Scientist: The target is an ATPase with chaperone activity from Orrella.

Target sequence: MSDERQILIPQAFLRLYQHPVSGKPIAPRAWLEERHELCEDFSQLLAQQVQAKVLDLGITRDDALERVARGLDADPAPLSLSAQEISWVKSRVAEILYHG

Starting minibinder: MSEDEEEEEERKETRLLRFIIKKFQEMVELLREYGITDPEEIMRLIEEVREEIEKRAEKVGFSTEKALAFFEMLLDFFEDFKEEYKRKLRKKQ

Here is the predicted structure of the unmutated complex.
């Protein structure tokens, strides 16, 4: 395997941009890499703030996560993320919180 | 405009949004590192970050309105900023 591929894109993210029949990518690799990195950066930021709210306010992780999910759904237009990217972010934030 | 140029425009947008996220993180880290709780200092920092975002968006030819809307959304997720920012807006009414 070539060393030029140092960034791994999760299969769940790749599926957002695969043709549903052929399974082939419907977007260029460089674009996908940058979109994934954007969504990951955003997920990490949100996870950090969820954890801070848990500590500062004494609410549960589930409560804090629900607040974030509600905010993402209430006004998605400024996010510049597709609906499928928003769904991925929600899942990724939960994964970060319960994995680490 | 070719498909390559359209793709490059989308990638510029993506990089701008990543810039905004990083500036927001730096702002939060500064607030926590120095224990900044004074509402006026918080609002000054917010305005400094807003200005940096506007300058970067103009430099890359991206909508400053959309860039700032994204920043506003980040502020809404962080309650400490939300209350002070909304209070300042109400004074203009």
């Amino acid at each position: 395997m070539s060393d030029e591929r140092q960034i791994l894109i999760p299969q769940a993210f790749l599926r957002l941009y695969q043709h549903p029949v052929s399974g082939k990518p419907i977007a260029p690799r460089a674009w996908l890499e940058e979109r994934h990195e954007l969504c990951e950066d955003f997920s990490q930021l949100l996870a950090q703030q969820v954890q801070a709210k848990v500590l500062d306010l004494g609410i549960t992780r589930d409560d804090a996560l629900e607040r974030v999910a509600r905010g993402l759904d209430a006004d998605p237009a400024p996010l510049s993320l597709s609906a499928q990217e928003i769904s991925w972010v929600k899942s990724r934030v939960a994964e970060i919180l319960y994995h680490g | 405009m070719s498909e390559d140029e359209e793709e490059e425009e989308e990638r510029k947008e993506t990089r701008l949004l990543r810039f905004i996220i990083k500036k927001f993180q730096e702002m939060v880290e500064l607030l926590r590192e120095y224990g900044i709780t004074d509402p006026e200092e918080i609002m000054r920092l917010i305005e400094e970050v807003r200005e940096e975002i506007e300058k970067r968006a103009e430099k890359v030819g991206f909508s400053t309105e959309k860039a700032l809307a994204f920043f506003e959304m980040l502020l809404d997720f962080f309650e400490d900023f939300k209350e002070e920012y909304k209070r300042k807006l109400r004074k203009k009414q």

All structures and binding effects here are computed estimates that experiments would have to confirm.

The first round changes the binder's F77, in helix 3, where it lies against the target's L46, V68, G71 and L72. What does F77Y do?

Colleague: It is predicted to be tolerated, ranking about level, so the starting design remains the parent. Tyrosine trades target V68 for F42 and keeps the other contacts, suggesting that either ring suits this hydrophobic patch.

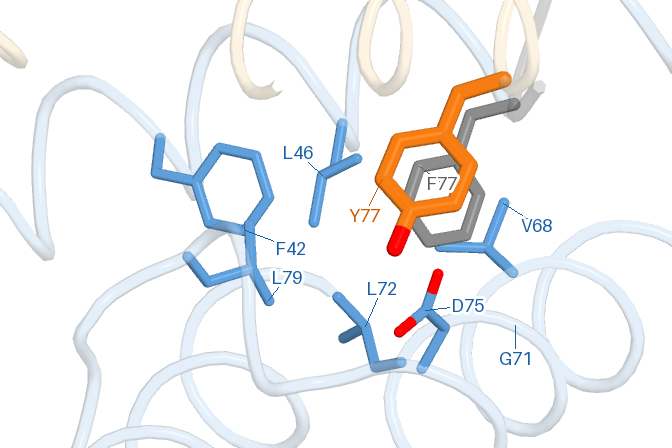
F77Y near target F42, L46, V68, G71 and L72, with the old side chain gray, the new one orange and target residues blue. Each close-up shows one of several predicted models, with close polar atoms joined by dashes; the text goes by what most predictions agree on, which may be fewer bonds.

Scientist: Next is R18E+A69F+F70R. In helix 1, R18 touches target E37 and L38 and forms a salt bridge with D41. In helix 3, A69 meets target P78 and F70 meets L79.

Colleague: This underperforms badly in silico, and no reliable binding arrangement emerges. Glutamate facing the target's acids could be repelled, but any of the changes might contribute.

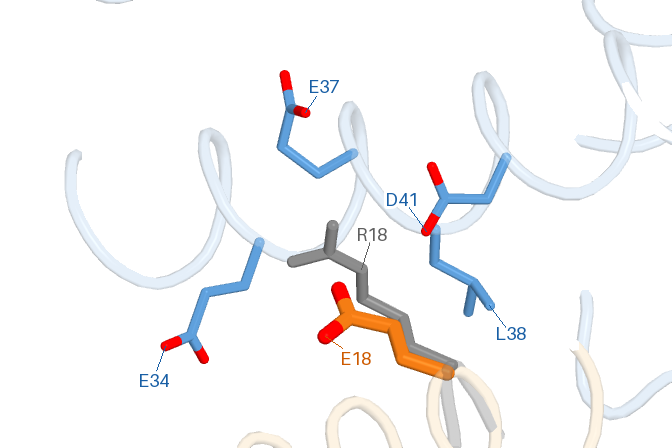
R18E laid onto the parent's pose, near target E34, E37, L38 and D41.

Scientist: What about E7D+R18W+F78L? Besides R18, that replaces E7 in helix 1, against target P28, and F78 in a loop, against target L45 and Q49.

Colleague: The modelled interface deteriorates. D7 only grazes target P28 and W31, and L78 grazes Q49. W18 keeps its neighbors and hydrogen-bonds to target D41, but lacks the charge for a salt bridge, which may be part of the cost.

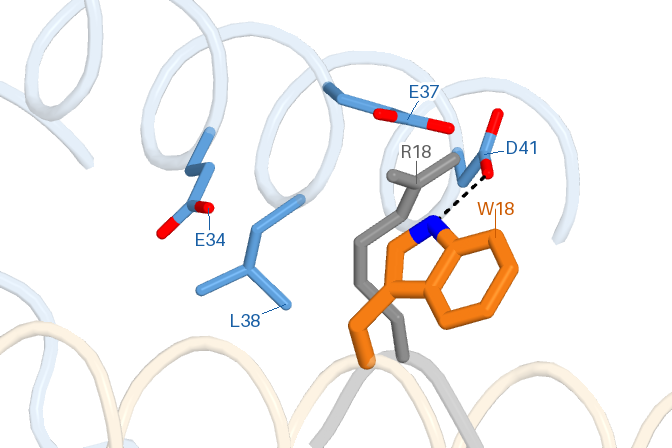
R18W beside target E34, E37, L38 and D41.

Scientist: And E7L+T14A? E7 touches target P28, while T14, along the same helix, contacts E34, R35 and L38 and hydrogen-bonds to R35.

Colleague: The pair outperforms the parent in silico and takes its place. L7 rests on both P28 and W31 of the target, whose rings plausibly suit a nonpolar partner. A14 makes only faint contact, and binder E79 gains a salt bridge to target K53. Neither change is tested alone, so the credit stays unassigned.

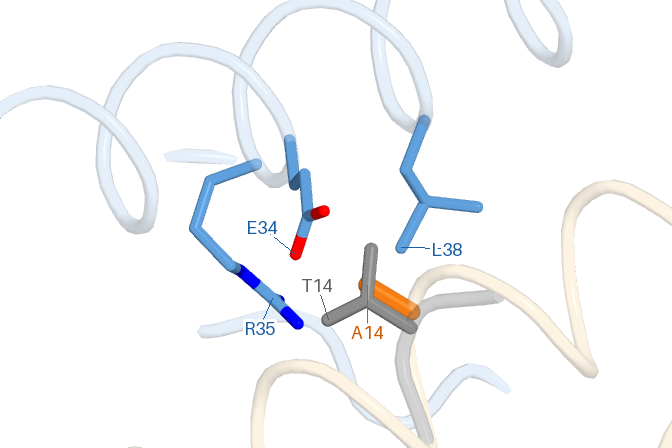
T14A facing target E34, R35 and L38.

Scientist: Now R11M+F77V. R11, in helix 1, lies along target W31 and pairs with E34. F77 sits against target L46, G71 and L72.

Colleague: The predicted effect is about neutral, and the parent stays. M11 contacts target A30, W31 and E34, while V77 hardly reaches L46. Binder F78 picks up L46, perhaps compensating, though E79 loses its bridge to target K53.

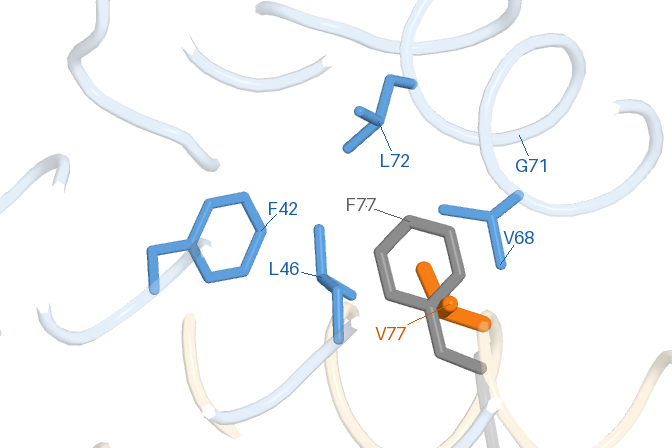
F77V among target F42, L46, V68, G71 and L72.

Scientist: How does L17R+F77E+F78Y fare? L17, in helix 1, touches target L38. F77 covers the hydrophobic patch, and F78 meets target L45 and Q49.

Colleague: It is a poorer predicted binder. R17 keeps L38 and adds hydrogen bonds to target S80 and the P78 backbone, while Y78 lies against Q49 and A52. E77 has only a backbone hydrogen bond with target K53, so a charge may fit poorly on that patch.

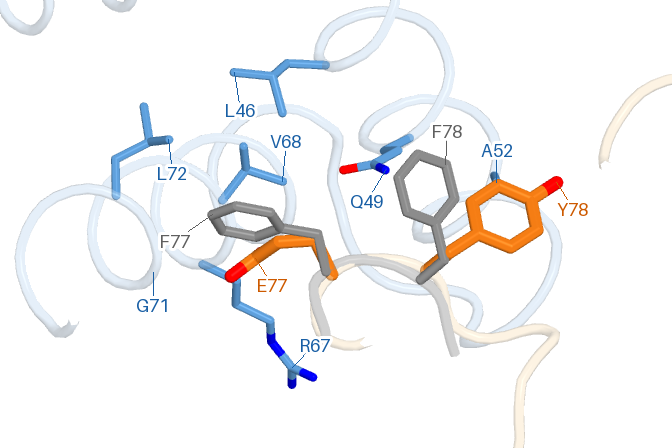
F77E+F78Y near target L46, Q49, A52, V68, G71 and L72.

Scientist: Take R18Y alone. In this parent, R18 touches target L38 and forms salt bridges with both E37 and D41.

Colleague: That is predicted to be severely damaging. Tyrosine hydrogen-bonds to both acids but loses L38 and the salt bridges. Neutral hydrogen bonds apparently cannot replace a positive charge here.

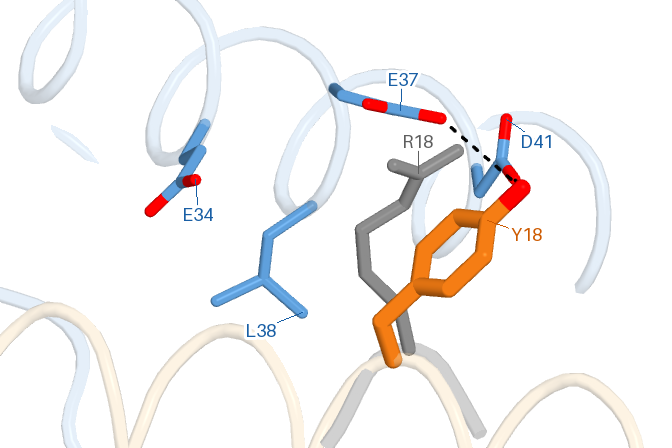
R18Y opposite target E34, E37, L38 and D41.

Scientist: What happens with E13P+R15K? Both are in helix 1, where E13 hydrogen-bonds to target S80 and R15 pairs with target E34.

Colleague: The modelled interface deteriorates sharply. P13 has no lasting contact, and K15 scarcely reaches E34. Proline may disrupt the helix, and the shorter lysine may be a poor substitute for arginine, but their effects cannot be separated.

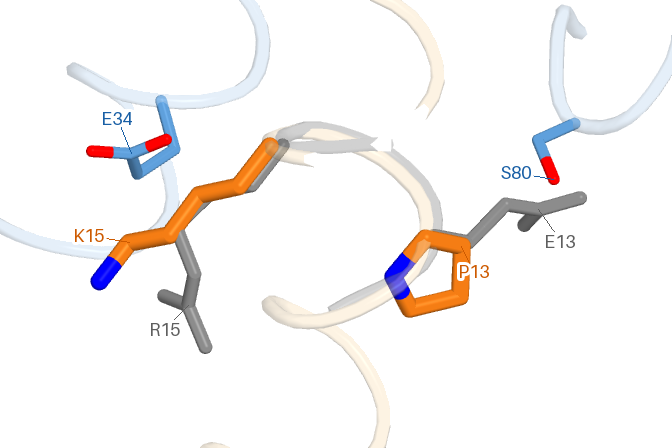
E13P+R15K with target E34 and S80.

Scientist: Then R11Y+A14K+F70A. R11 engages target W31 and E34, A14 brushes E34, R35 and L38, and F70 leans on L79.

Colleague: This is a far poorer predicted binder, with no dependable placement on the target. Lysine might crowd position 14 or be repelled by target R35, though without a trustworthy structure that is speculation.

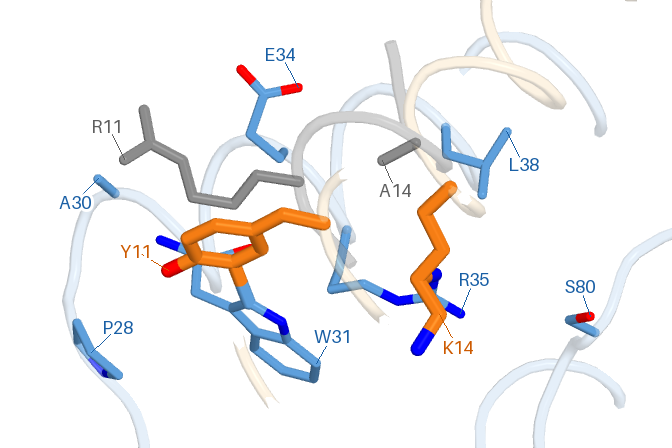
R11Y+A14K near target W31, E34, R35 and L38.

Scientist: And R15Y by itself, replacing a salt bridge partner of target E34?

Colleague: It underperforms in silico. Y15 finds no stable contact, and binder R11 slips off target W31. The charge pair probably helps hold this stretch of helix in place.

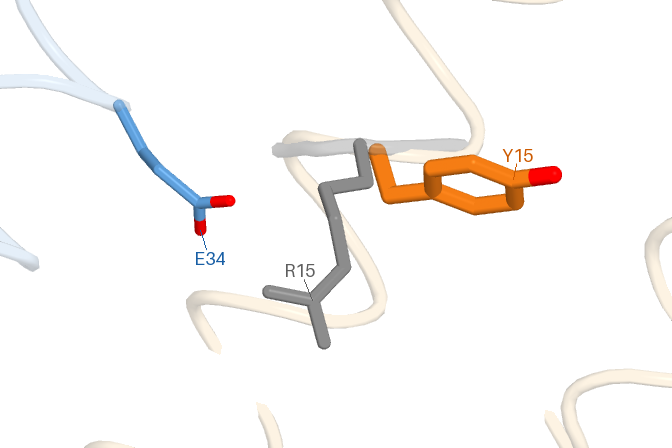
R15Y beside target E34.

Scientist: What about E13F, at the residue that hydrogen-bonds to target S80?

Colleague: It is predicted to be tolerated, with no clear gain, so the parent is kept. F13 just skims S80, and a salt bridge to target E34 passes from binder R11 to R18. The hydrogen bond from position 13 seems dispensable.

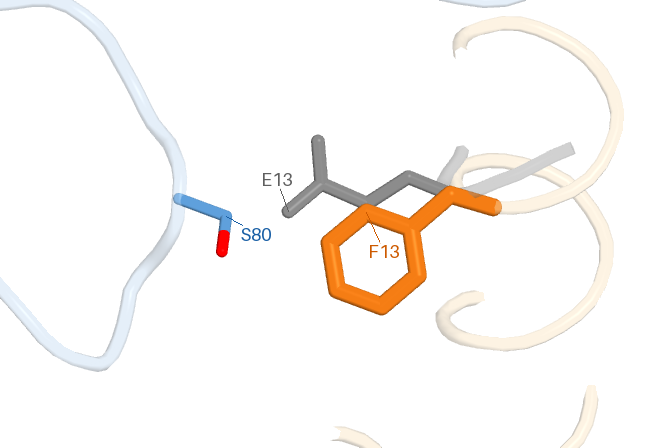
E13F next to target S80.

Scientist: Next comes E13R+R18L+Q25N, all in helix 1. E13 bonds to target S80, R18 bridges E37 and D41, and Q25 touches L45 and hydrogen-bonds to Q48.

Colleague: The combination is predicted to be very damaging. R13 and N25 hardly reach their former partners, and binder I21 loses target L45. L18 lies against target E37, L38 and D41 without offsetting the acids' charge, a likely contributor given the R18Y result.

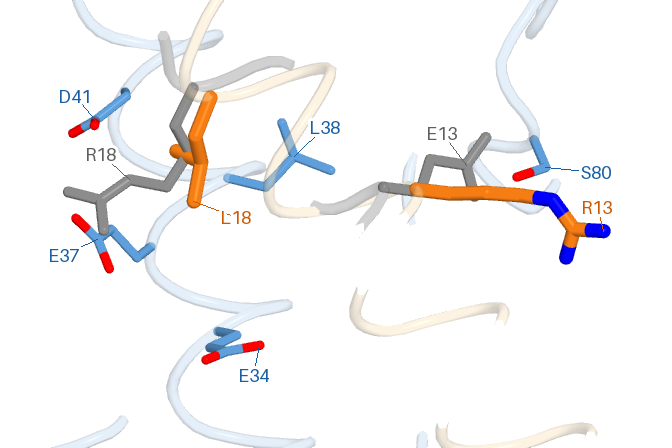
E13R+R18L near target E37, L38, D41 and S80.

Scientist: And F78A, at the loop residue resting on target L45 and Q49?

Colleague: The modelled interface improves, and this becomes the parent. A78 only brushes Q49, but binder F77 now reaches target V68. Removing the bulk may let the neighboring ring settle better, although leucine and tyrosine at 78 appear only in combinations, so size alone is an unproven explanation.

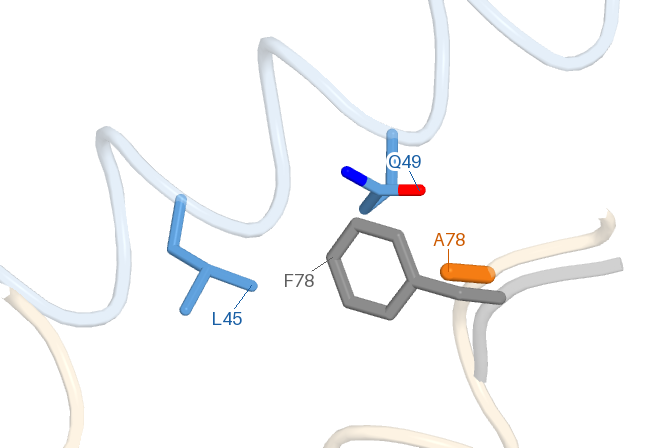
F78A by target L45 and Q49.

Scientist: What does R11M do alone? R11 still lies along target W31 and pairs with E34.

Colleague: It performs about as well in silico, and the parent is unchanged. Methionine gives up the salt bridge but touches target A30, W31 and E34. Contact along the side chain seems enough here, even without charge.

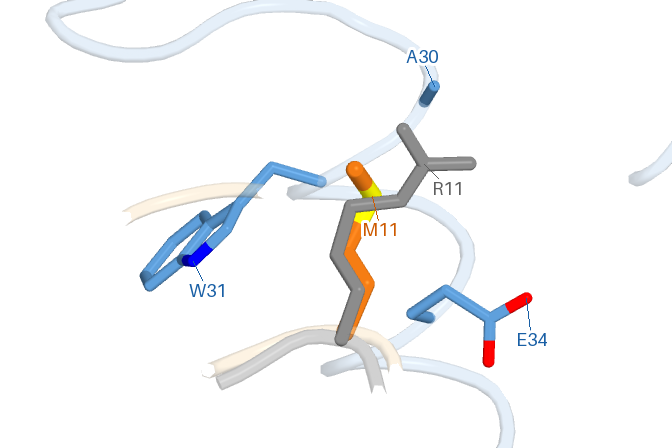
R11M against target A30, W31 and E34.

Scientist: Consider E10D+P39D+E79K. E10, in helix 1, hydrogen-bonds to target W31, and P39, in helix 2, has no regular contact. The loop residue E79 touches target L57 and pairs with K53.

Colleague: That gives a poorer predicted binder. D10 keeps the hydrogen bond and D39 stays out of the interface, while K79 loses its contacts. Reversing the charge beside target K53 is a plausible cause, though an effect of D39 on the fold is also possible.

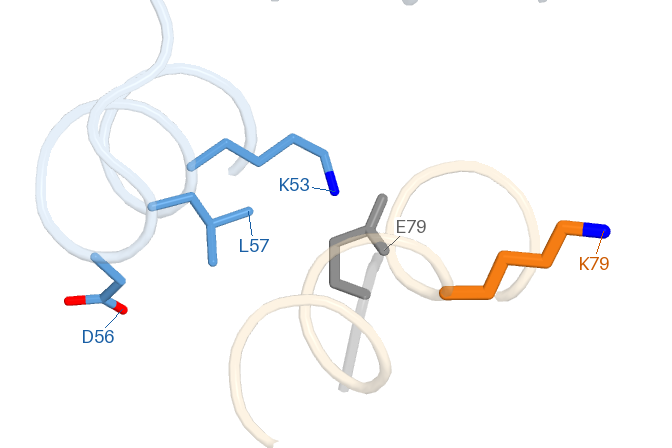
E79K near target K53, D56 and L57.

Scientist: How about E3R+L17N+F70Q? E3, early in helix 1, has no lasting contact. L17 touches target L38, and F70 touches target L79.

Colleague: The set is predicted to be advantageous and is carried forward as the parent. R3 hydrogen-bonds to the backbone of target I26. N17 and Q70 keep the old contacts and both bond to the backbone of target L79, with Q70 also bonding to S80. Binder I21 and L74 gain L79 too, though L74 loses L45. Amides may suit this loop by satisfying its exposed backbone, but no change is isolated.

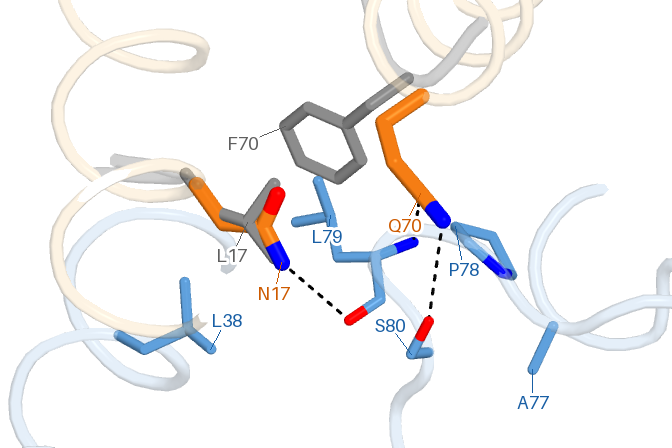
L17N+F70Q around target L38, P78, L79 and S80.

Scientist: Now R11K+F24M+L74F. R11 engages target W31 and E34. F24, in helix 1, meets target L45, and L74, in helix 3, meets F42 and L79.

Colleague: It underperforms by a wide margin in silico. K11 keeps contact without the salt bridge, M24 loses L45, and F74 adds it. The hydrogen bonds from R3 and N17 to the target backbone vanish. Since methionine is tolerated at 11, altered packing at 24 and 74 seems the likelier cause.

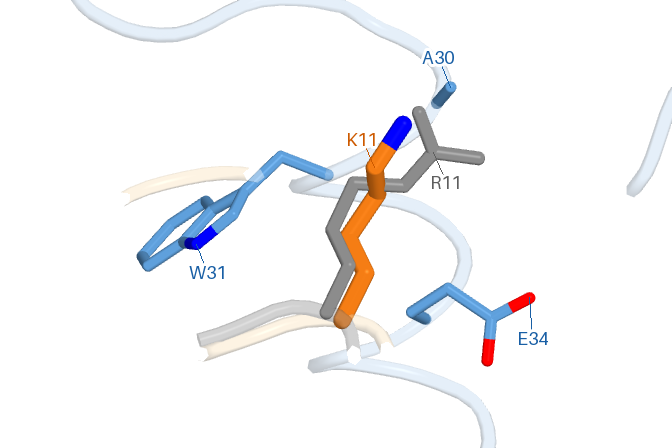
R11K alongside target A30, W31 and E34.

Scientist: And E10R+R11N+Q70S? E10 touches and hydrogen-bonds to target W31, R11 contacts W31 and pairs with E34, and Q70 bonds to L79 and S80.

Colleague: It is predicted to be tolerated, ranking about level, so the parent stands. R10 stays on target W31 but nears the like-charged R35, N11 touches W31 and E34, and S70 only grazes L79. Binder R18 takes over a bridge to target E34 as R15 loses its own. The contacts do not fully explain why these losses cost so little.

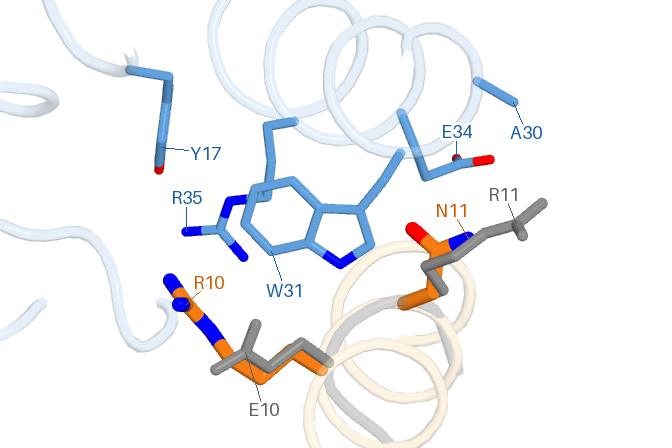
E10R+R11N near target W31, E34 and R35.

Scientist: Which design comes out best overall?

Colleague: The one carrying E3R+E7L+T14A+L17N+F70Q+F78A. It is a far better predicted binder than the start, and its interface is modelled with confidence.

Final sequence: MSRDEELEEERKEARLNRFIIKKFQEMVELLREYGITDPEEIMRLIEEVREEIEKRAEKVGFSTEKALAQFEMLLDFAEDFKEEYKRKLRKKQ

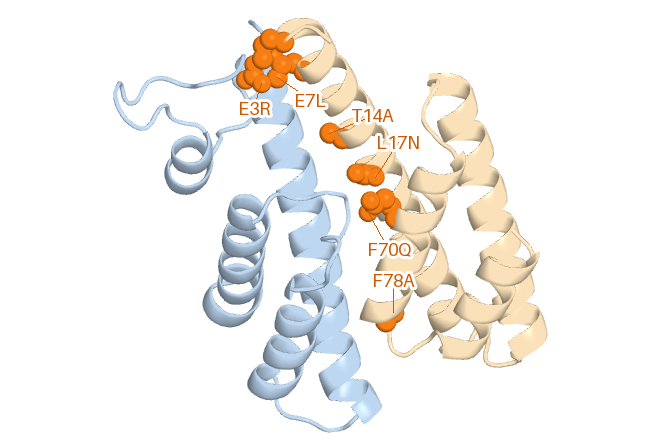
The final complex, with the target pale blue, the binder pale orange and side chains that differ from the start as orange spheres.

Scientist: So what does this target want from a binder?

Colleague: The predictions favor arginines facing its acidic helix, above all binder R18 against target E37 and D41, supported by R15 against E34. They also favor a hydrophobic center, with binder I21, F24, L74 and F77 covering target F42, L45, L46 and their neighbors. Tyrosine serves at 77 too.

Around that center, the best model has leucine at 7 against target P28 and W31, small residues at 14 and 78, and glutamate at 79 beside target K53. Arginine at 3 and amides at 17 and 70 bond to target loop backbones. Of these choices, only alanine at 78 is shown to help alone. Positions 11 and 13 allow some variety.

The predictions argue most clearly against losing the positive charge at 18 or 15. From combined changes, they also caution against proline within helix 1, an acid at 77, lysine at 14 or 79, and reshaping 24 and 74 together.